Substitutions in a minibinder against a phage tail protein

A phenylalanine on one strand of the target, a phage tail protein, offers its ring to a binder, amid loops rich in alanine and glycine. Every structure and outcome here is computed, and none has been tested by experiment.

The target sequence: MATDIFSSVGTTVSVSATAPATYDASGFAALTWTQCAEISDLPSFGTEAALATHTPLKTGVVAKRRGSLNYGSVGLTMAYSDVDAGAAILRTAGDAAAGVNSFISFRVTLKNGDIQYFQGQVMSFKTTVGNADGITMIECAVELDGSIVKVG

The starting binder, 94 residues long: HHDDEERRRRFRRNAPAIVAAALAAAGPLFAARGLDDLRDAFRDFLRDMLEDLDEYEDEREAVRLIYRFLRRRLGEEVQFEMMREVQRRWRRAQ

The two are predicted to dock like this:
């Protein structure tokens, strides 16, 4: 069984392939949420959301994105798991052919229990094999496509 | 290499349906708001996209730029409304 691997005080991430009926807390809360159980690296949302164009330099070869606007981005790093249903949703959305299906709803539950909701476009879903440890990792890049809705 | 060629072929196959869904979703919005000039500009943008698909990486980028076109001119709440309608129409056309 996949578990919330972030400690009892850690941040969790859940996703939904369905867009909310209204872009507010009640619309997002009504969605069916699937947790991404194997997330190992998650940037702090409290401060990172304010730095909408800040991309980690290690993953941020500054590729000019098509189009003129960046509303912010989130990099998700997770261990590969073929039973992580949340990761499967992101993998499908990250396929270049996904088109309109590349947009995913996100629910981030912060360490203090506050919730942040947003829509984002999955820009990539890349499998990387670690060097010394040999652990297969997934790097999933998400471009924010709307305001963050905060609860709490 | 081969993955790039396959991606471009797939994109050329899918782009007309994406554009059709975007036009169908945006039409009622433009009509309700009396935005004929914006409708014409949007139609021209989409036509140019289809005529020059090599300028775009894939379906993801095309859709993002379509939504950005709408957001810049109509605001993010309207862009989100359009996203739901484009998704609905595109999924139906599959």
């Amino acid at each position: 069984m996949a578990t919330d691997i972030f400690s009892s005080v850690g941040t969790t991430v859940s996703v939904s392939a369905t867009a909310p009926a209204t872009y507010d807390a009640s619309g997002f809360a009504a969605l069916t949420w699937t947790q991404c159980a194997e997330i190992s690296d998650l940037p702090s949302f409290g401060t990172e959301a304010a730095l909408a164009t800040h991309t980690p330099l290690k993953t941020g070869v500054v590729a000019k994105r098509r189009g003129s606007l960046n509303y912010g981005s989130v990099g998700l790093t997770m261990a590969y798991s073929d039973v992580d249903a949340g990761a499967a949703i992101l993998r499908t959305a990250g396929d270049a052919a996904a088109g309109v299906n590349s947009f995913i709803s996100f629910r981030v539950t912060l360490k203090n229990g506050d919730i942040q909701y947003f829509q984002g476009q999955v820009m990539s879903f890349k499998t990387t094999v670690g060097n010394a440890d040999g652990i297969t990792m997934i790097e999933c890049a998400v471009e924010l496509d709307g305001s963050i809705v905060k609860v709490g | 290499h081969h993955d790039d060629e396959e991606r471009r072929r797939r994109f050329r196959r899918n782009a007309p349906a994406i554009v059709a869904a975007a036009l169908a979703a945006a039409g009622p919005l433009f009509a309700a708001r009396g935005l004929d000039d914006l409708r014409d500009a949007f139609r021209d943008f989409l036509r140019d996209m289809l005529e020059d698909l090599d300028e775009y990486e894939d379906e993801r980028e095309a859709v993002r730029l379509i939504y950005r076109f709408l957001r810049r001119r109509l605001g993010e709440e309207v862009q989100f409304e359009m996203m739901r309608e484009v998704q609905r129409r595109w999924r139906r056309a599959q």

That phenylalanine is the target's F103. The binder meets it and the surrounding surface mainly with helices 3 and 4. Each trial makes a substitution in the parent, meaning the best design so far, and is judged against that parent.

1. What happens to binding of the target when the binder carries L65M? Binding probably stays level in the prediction. Neither leucine nor methionine at this helix 3 position holds a steady contact with the target, so exchanging one hydrophobic side chain for another seems to matter little. The binder's E59 loses its contact with the target's A97 at no evident cost. The starting design remains the parent.

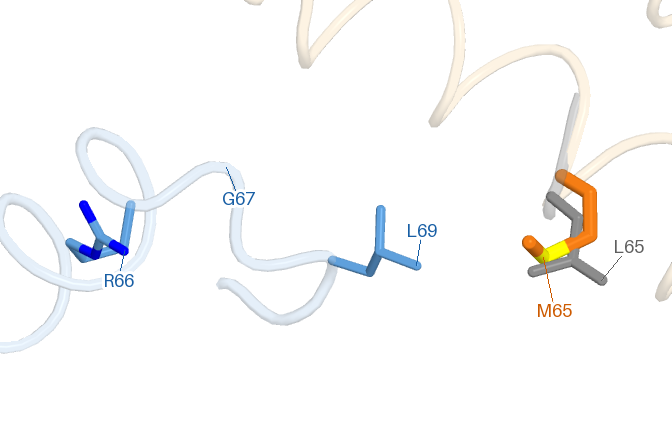
The binder's L65M is shown near the target's R66, G67 and L69, with the old side chain gray, the new one orange and target residues blue. Throughout, dashed lines are the polar contacts of just the one model drawn; the text goes by what most predictions agree on, which may be fewer bonds.

2. Does W90G do anything to binding at all? Yes, it is predicted to weaken it. In the parent, this helix 4 tryptophan rests against the target's V100, while the glycine variant cannot be placed reliably on the target. Glycine removes the hydrophobic cover for that valine and tends to loosen helices, and either could contribute. W90 stays.

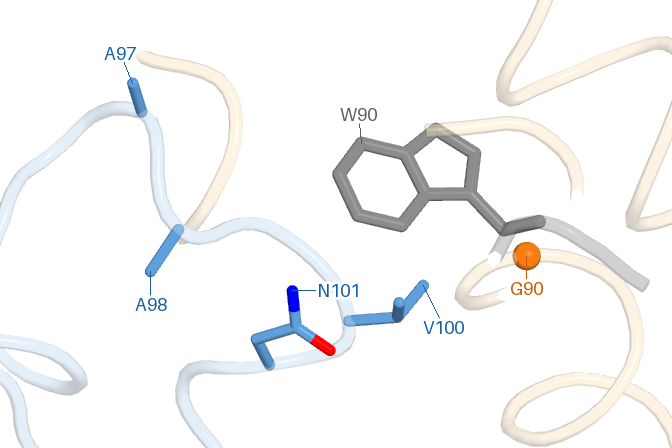
W90G, overlaid on the parent's pose, is drawn with the target's A97, A98, V100 and N101.

3. Does R64L reduce the binder's affinity for the target? Yes, the predicted affinity falls. From helix 3, R64 only grazes the target's F103, Q121 and M123, yet with leucine the binder's placement becomes uncertain. A long, polar side chain may suit this spot better, though such light contacts do not settle the cause. The substitution is dropped.

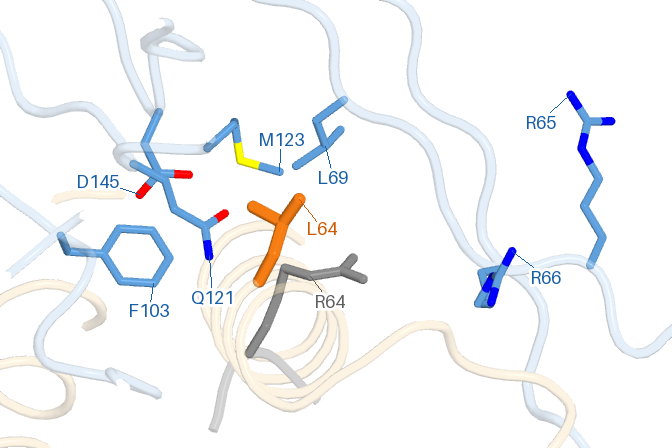
R64L is shown with target residues including F103, Q121 and M123.

4. Is the L74V variant a gain or a loss for binding? Seemingly a gain, as modelled. Neither side chain at this helix 3 position keeps in touch with the target. Elsewhere, the binder's R60 now packs against the target's Q121 and its R64 against the target's E143, while its E59 leaves the target's A97. The smaller valine may act indirectly, by altering how the helix sits. L74V becomes the parent.

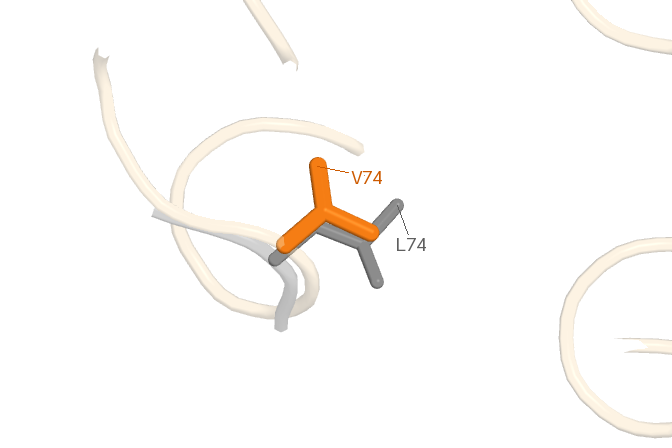
L74V is shown in the binder, with no target residue near enough to draw.

5. Does M83S strengthen or weaken the complex with the target? The prediction is that it weakens it. M83 extends from helix 4 to the target's F103 and Q119, and serine holds neither, probably because it is too short. The binder's R60 gains a hydrogen bond to the backbone of the target's D95 but stops packing against A96, and the binder's E59 returns to the target's A97. These shifts evidently do not compensate, and the parent stands.

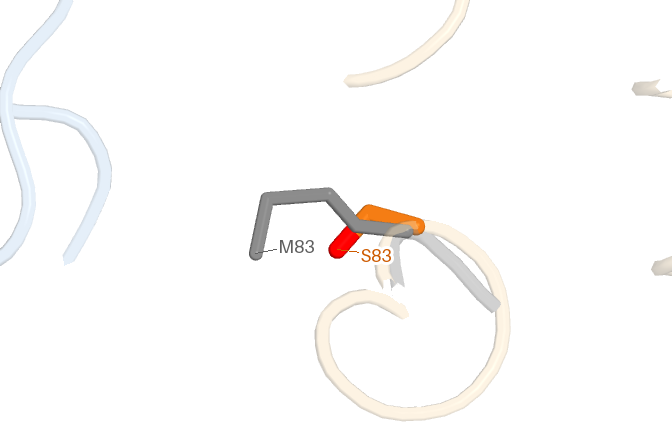
M83S is shown with the parent overlaid on the new pose and no target residue close enough to draw.

6. What does Q79I do to the binder's hold on the target? It severely impairs predicted binding. Q79, in helix 4, hydrogen-bonds to the target's D145 in the starting design and just brushes it in the parent. With isoleucine, no dependable binding arrangement emerges. A hydrophobic side chain is plausibly a poor neighbor for a carboxylate, which needs water or polar partners. Q79 is retained.

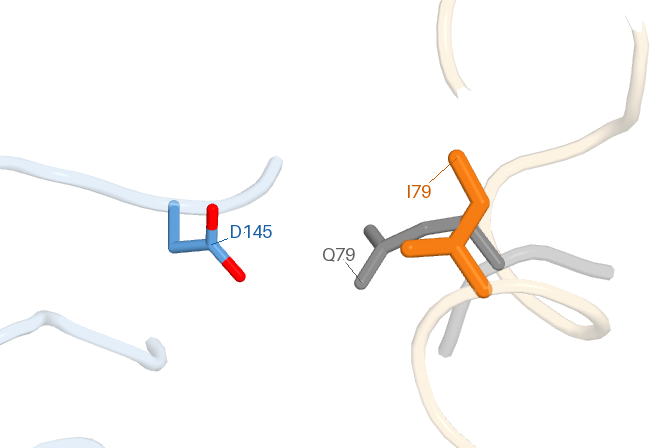
Q79I, overlaid on the parent's pose, is drawn beside the target's D145.

7. What happens to binding when the binder carries M83K? Predicted binding improves greatly. Like methionine, lysine lies against the target's F103, but its amino group also hydrogen-bonds to Q119 and forms a salt bridge with D145. Taken with the serine result, this suggests that the position needs length and rewards a positive tip. The binder's R84 gains a hydrogen bond to the backbone of the target's A21, and the binder's E59 regains the target's A97. The gain comes even though the binder's R71 and Q87 lose hydrogen bonds to the target's backbone and its R64 leaves the target's E143. The parent now carries L74V+M83K.

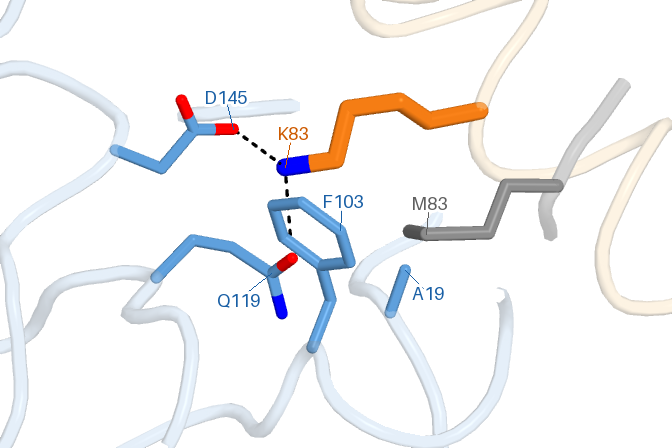
M83K is shown with the target's A19, F103, Q119 and D145.

8. Does R84D do anything to binding? Yes, it is expected to weaken it sharply. From helix 4, R84 leans on the target's A21 and hydrogen-bonds to its backbone. The aspartate variant has no trustworthy docked position. Aspartate is much shorter and cannot donate a hydrogen bond to a backbone carbonyl, which likely leaves this loop unheld. R84 stays.

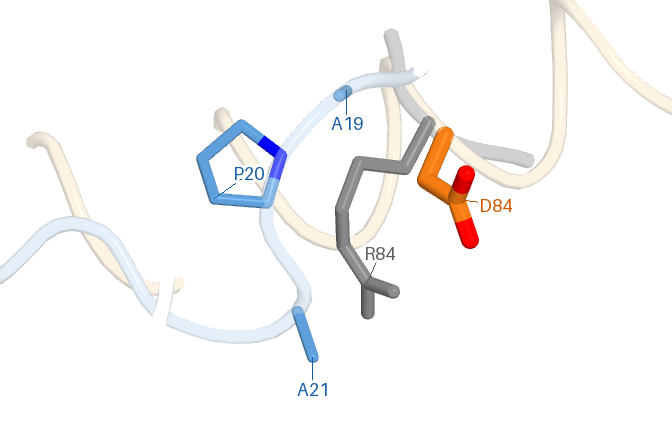
R84D is shown beside the target's A19, P20 and A21.

9. Does E55Q reduce the binder's affinity? Yes, the computed affinity drops steeply. Neither glutamate nor glutamine makes a lasting contact with the target from this binder loop. The substitution removes a negative charge while keeping nearly the same shape, but the contacts do not explain the loss. The parent is unchanged.

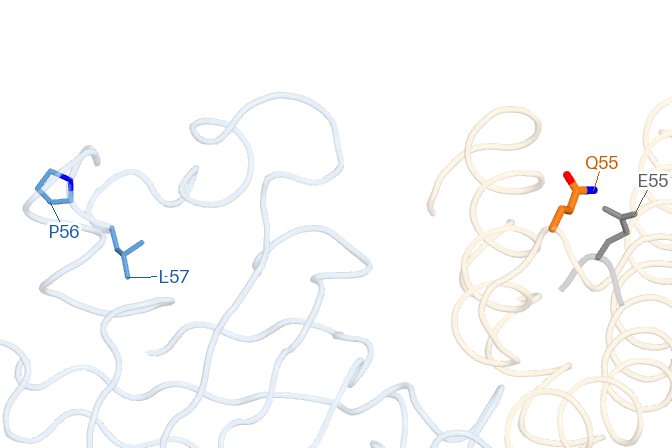
E55Q is shown near the target's P56 and L57.

10. Is the R60L variant a gain or a loss? Seemingly a heavy loss in predicted binding. The parent's R60, in helix 3, hydrogen-bonds to the backbones of the target's G94 and M123 and packs against A96, Q121 and M123. Its own backbone also bonds to the target's A96 and Q121. With leucine, the model cannot settle on a complex. Leucine has neither the reach nor the side-chain donors of arginine, so it probably cannot tie these target segments together. R60 is kept.

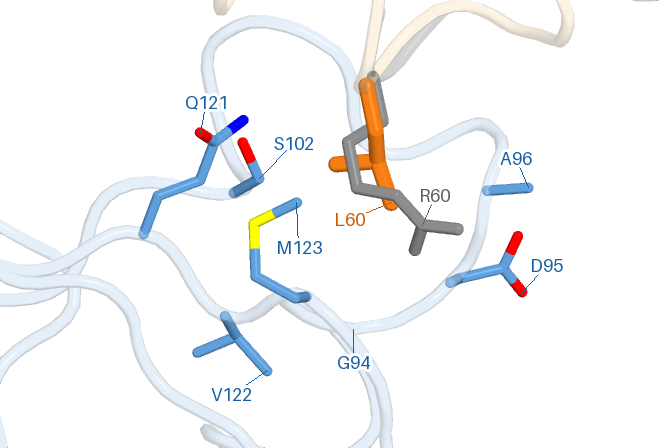
R60L is shown among target residues including G94, A96, Q121 and M123.

11. Does E59D strengthen or weaken the complex? It weakens it, by the model's estimate. E59, in helix 3, touches the target's A97, and aspartate touches both A97 and A98. However, the binder's neighboring R60 loses its backbone hydrogen bond with the target's A96 and its packing against Q121. The shorter side chain may shift the helix enough to disturb R60, so an added contact need not mean a better interface. The substitution is set aside.

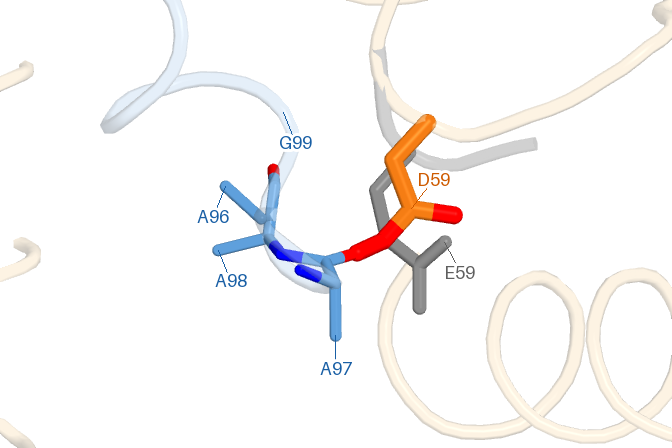
E59D is shown beside the target's A96, A97, A98 and G99.

12. What does E76P do to binding? It impairs it badly in the prediction. In the parent, E76 of helix 4 hydrogen-bonds to the target's Y71 and to the backbone of S147. Proline keeps no stable contact there, although the binder's Q87 recovers its bond to the backbone of the target's V100. Losing the carboxylate is the likely cost, and proline may also constrain the helix. E76 remains.

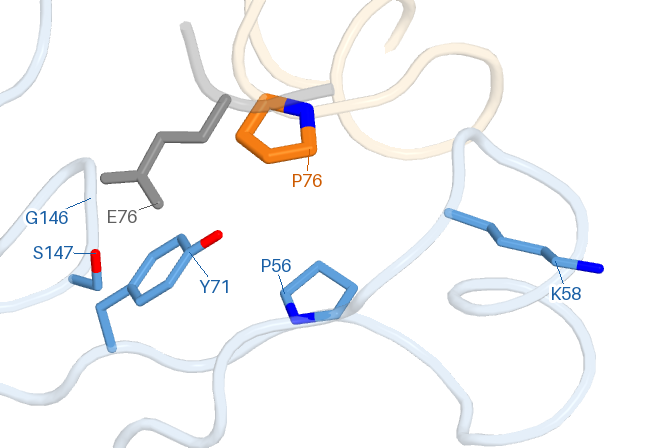
E76P is shown with target residues including Y71, G146 and S147.

13. What happens to binding when the binder carries D58W? Predicted binding deteriorates greatly. D58 sits in the loop just before helix 3, against the target's A96, and the tryptophan variant's position on the target is in doubt. The large ring may not fit here, or the helix may miss an aspartate of the kind that often caps a first turn. The parent stands.

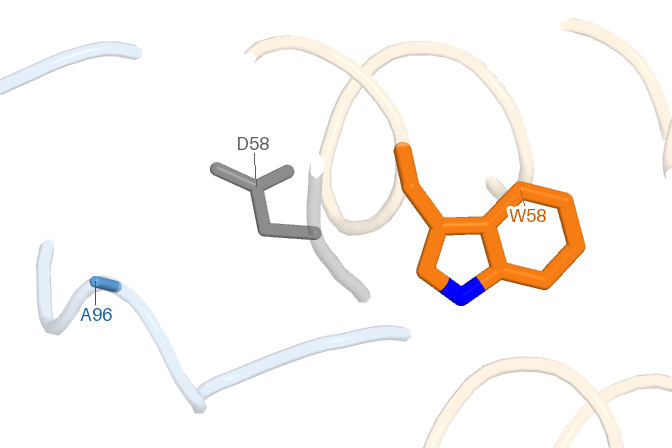
D58W is shown next to the target's A96.

14. Does Y56E do anything to binding at all? Yes, it is predicted to weaken it greatly. This loop tyrosine has no persistent target contact, yet the glutamate variant yields no convincing complex. Contacts cannot account for that, though the ring may support the binder's own loop. Y56 stays.

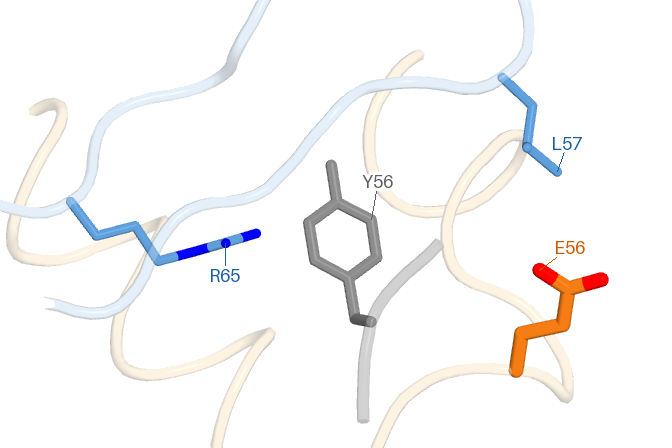
Y56E, overlaid on the parent's pose, is drawn near the target's L57 and R65.

15. Does R72E reduce the binder's affinity? No, it raises the predicted affinity. From helix 3, R72 skims the target's R66 and G67, whereas glutamate lightly touches the target's R65. No salt bridge appears, but replacing a positive charge with a negative one near these arginines plausibly eases repulsion. The parent becomes L74V+M83K+R72E.

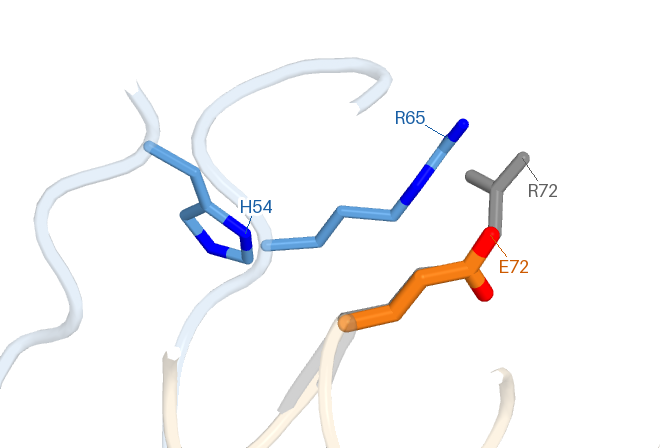
R72E is shown with the target's H54 and R65, the parent being overlaid on the new pose.

16. Is the D37E variant a gain or a loss? Seemingly neither, as the prediction is a wash. This helix 2 position keeps its charge, and neither side chain engages the target steadily. The binder's R71 stops packing against the target's L69, with little apparent effect. The parent is retained.

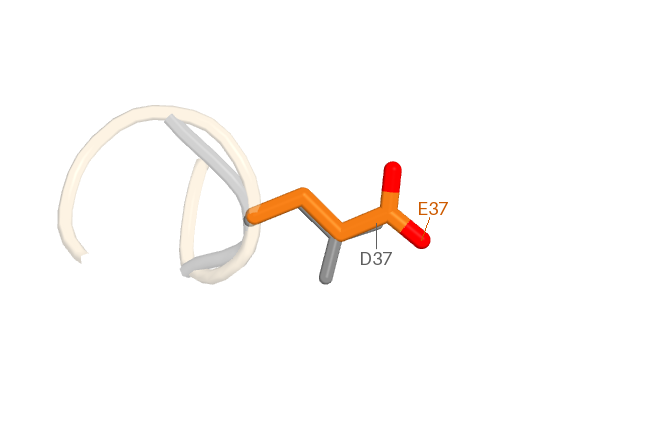
D37E is shown with the parent overlaid on the new pose and no target residue within drawing range.

17. Does L35K strengthen or weaken the complex? It is expected to weaken it. Neither residue at this binder loop position has a regular partner on the target, but the binder's R60 loses its packing against the target's S102. A charge in place of leucine might unsettle the binder's fold, though the contacts leave the cause open. L35 stays.

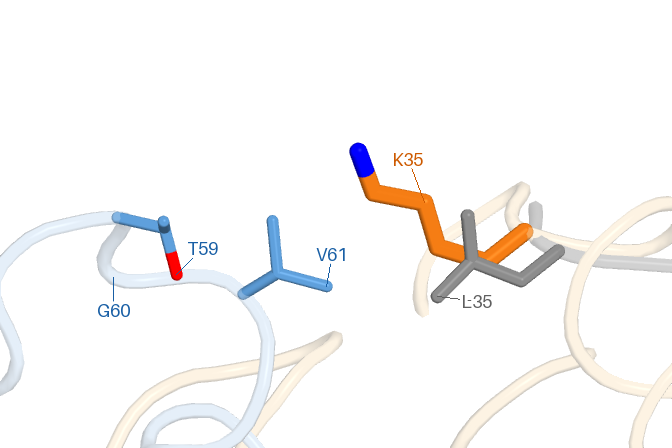
L35K is shown near the target's T59, G60 and V61.

18. What does E59R do to binding? It strongly impairs predicted binding. Glutamate rests against the target's A97, while the arginine variant cannot be docked with any certainty. A positive charge is generally unfavorable at the start of a helix, and this one adjoins the binder's R60. Since aspartate also fares worse, both the length and the charge of glutamate probably matter. E59 is kept.

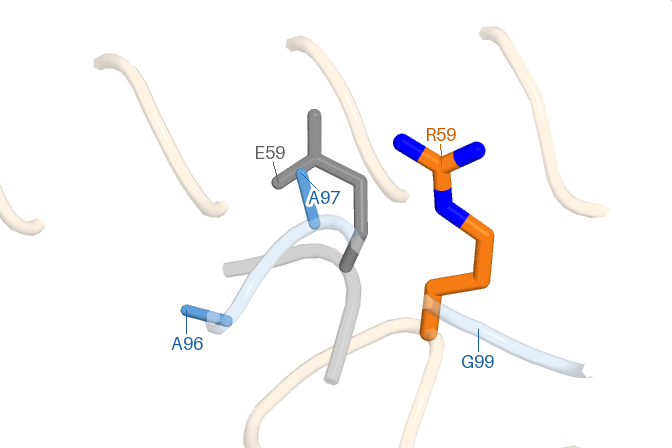
E59R is shown beside the target's A96, A97 and G99.

The best design overall carries R72E+L74V+M83K. Its predicted binding is far better than that of the starting design, and its interface is modelled with confidence.

Its sequence: HHDDEERRRRFRRNAPAIVAAALAAAGPLFAARGLDDLRDAFRDFLRDMLEDLDEYEDEREAVRLIYRFLRERVGEEVQFEMKREVQRRWRRAQ

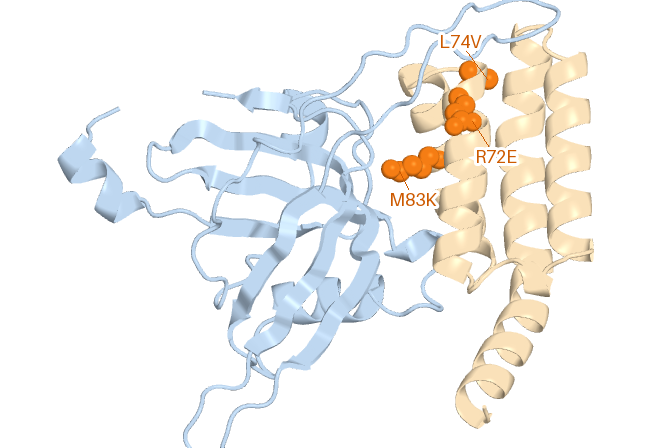
The whole complex is shown with the target pale blue, the binder pale orange and the side chains that differ from the start as orange spheres.

The predictions favor a binder that combines hydrophobic cover with long polar side chains. At binder position 83 they favor lysine, which crosses the target's F103 to reach Q119 and D145. They favor arginines at 60 and 84, where the target offers backbone around G94 and M123 and in the A19 to A21 loop. Glutamate suits position 76, facing the target's Y71 and S147, and position 72, near the target's R65. W90 covers the target's V100, and valine at 74 appears to help indirectly. The binder's V63, Y67 and F80 add packing and its R71 forms a salt bridge with the target's D145, but these positions go untested.

The predictions disfavor the hydrophobic replacements tried at binder positions 60, 64 and 79, small residues at 83 and 90, aspartate at 84 and proline at 76. They also favor leaving E55, Y56, D58 and E59 intact at the approach to helix 3, along with L35, even though several of these have no steady contact with the target.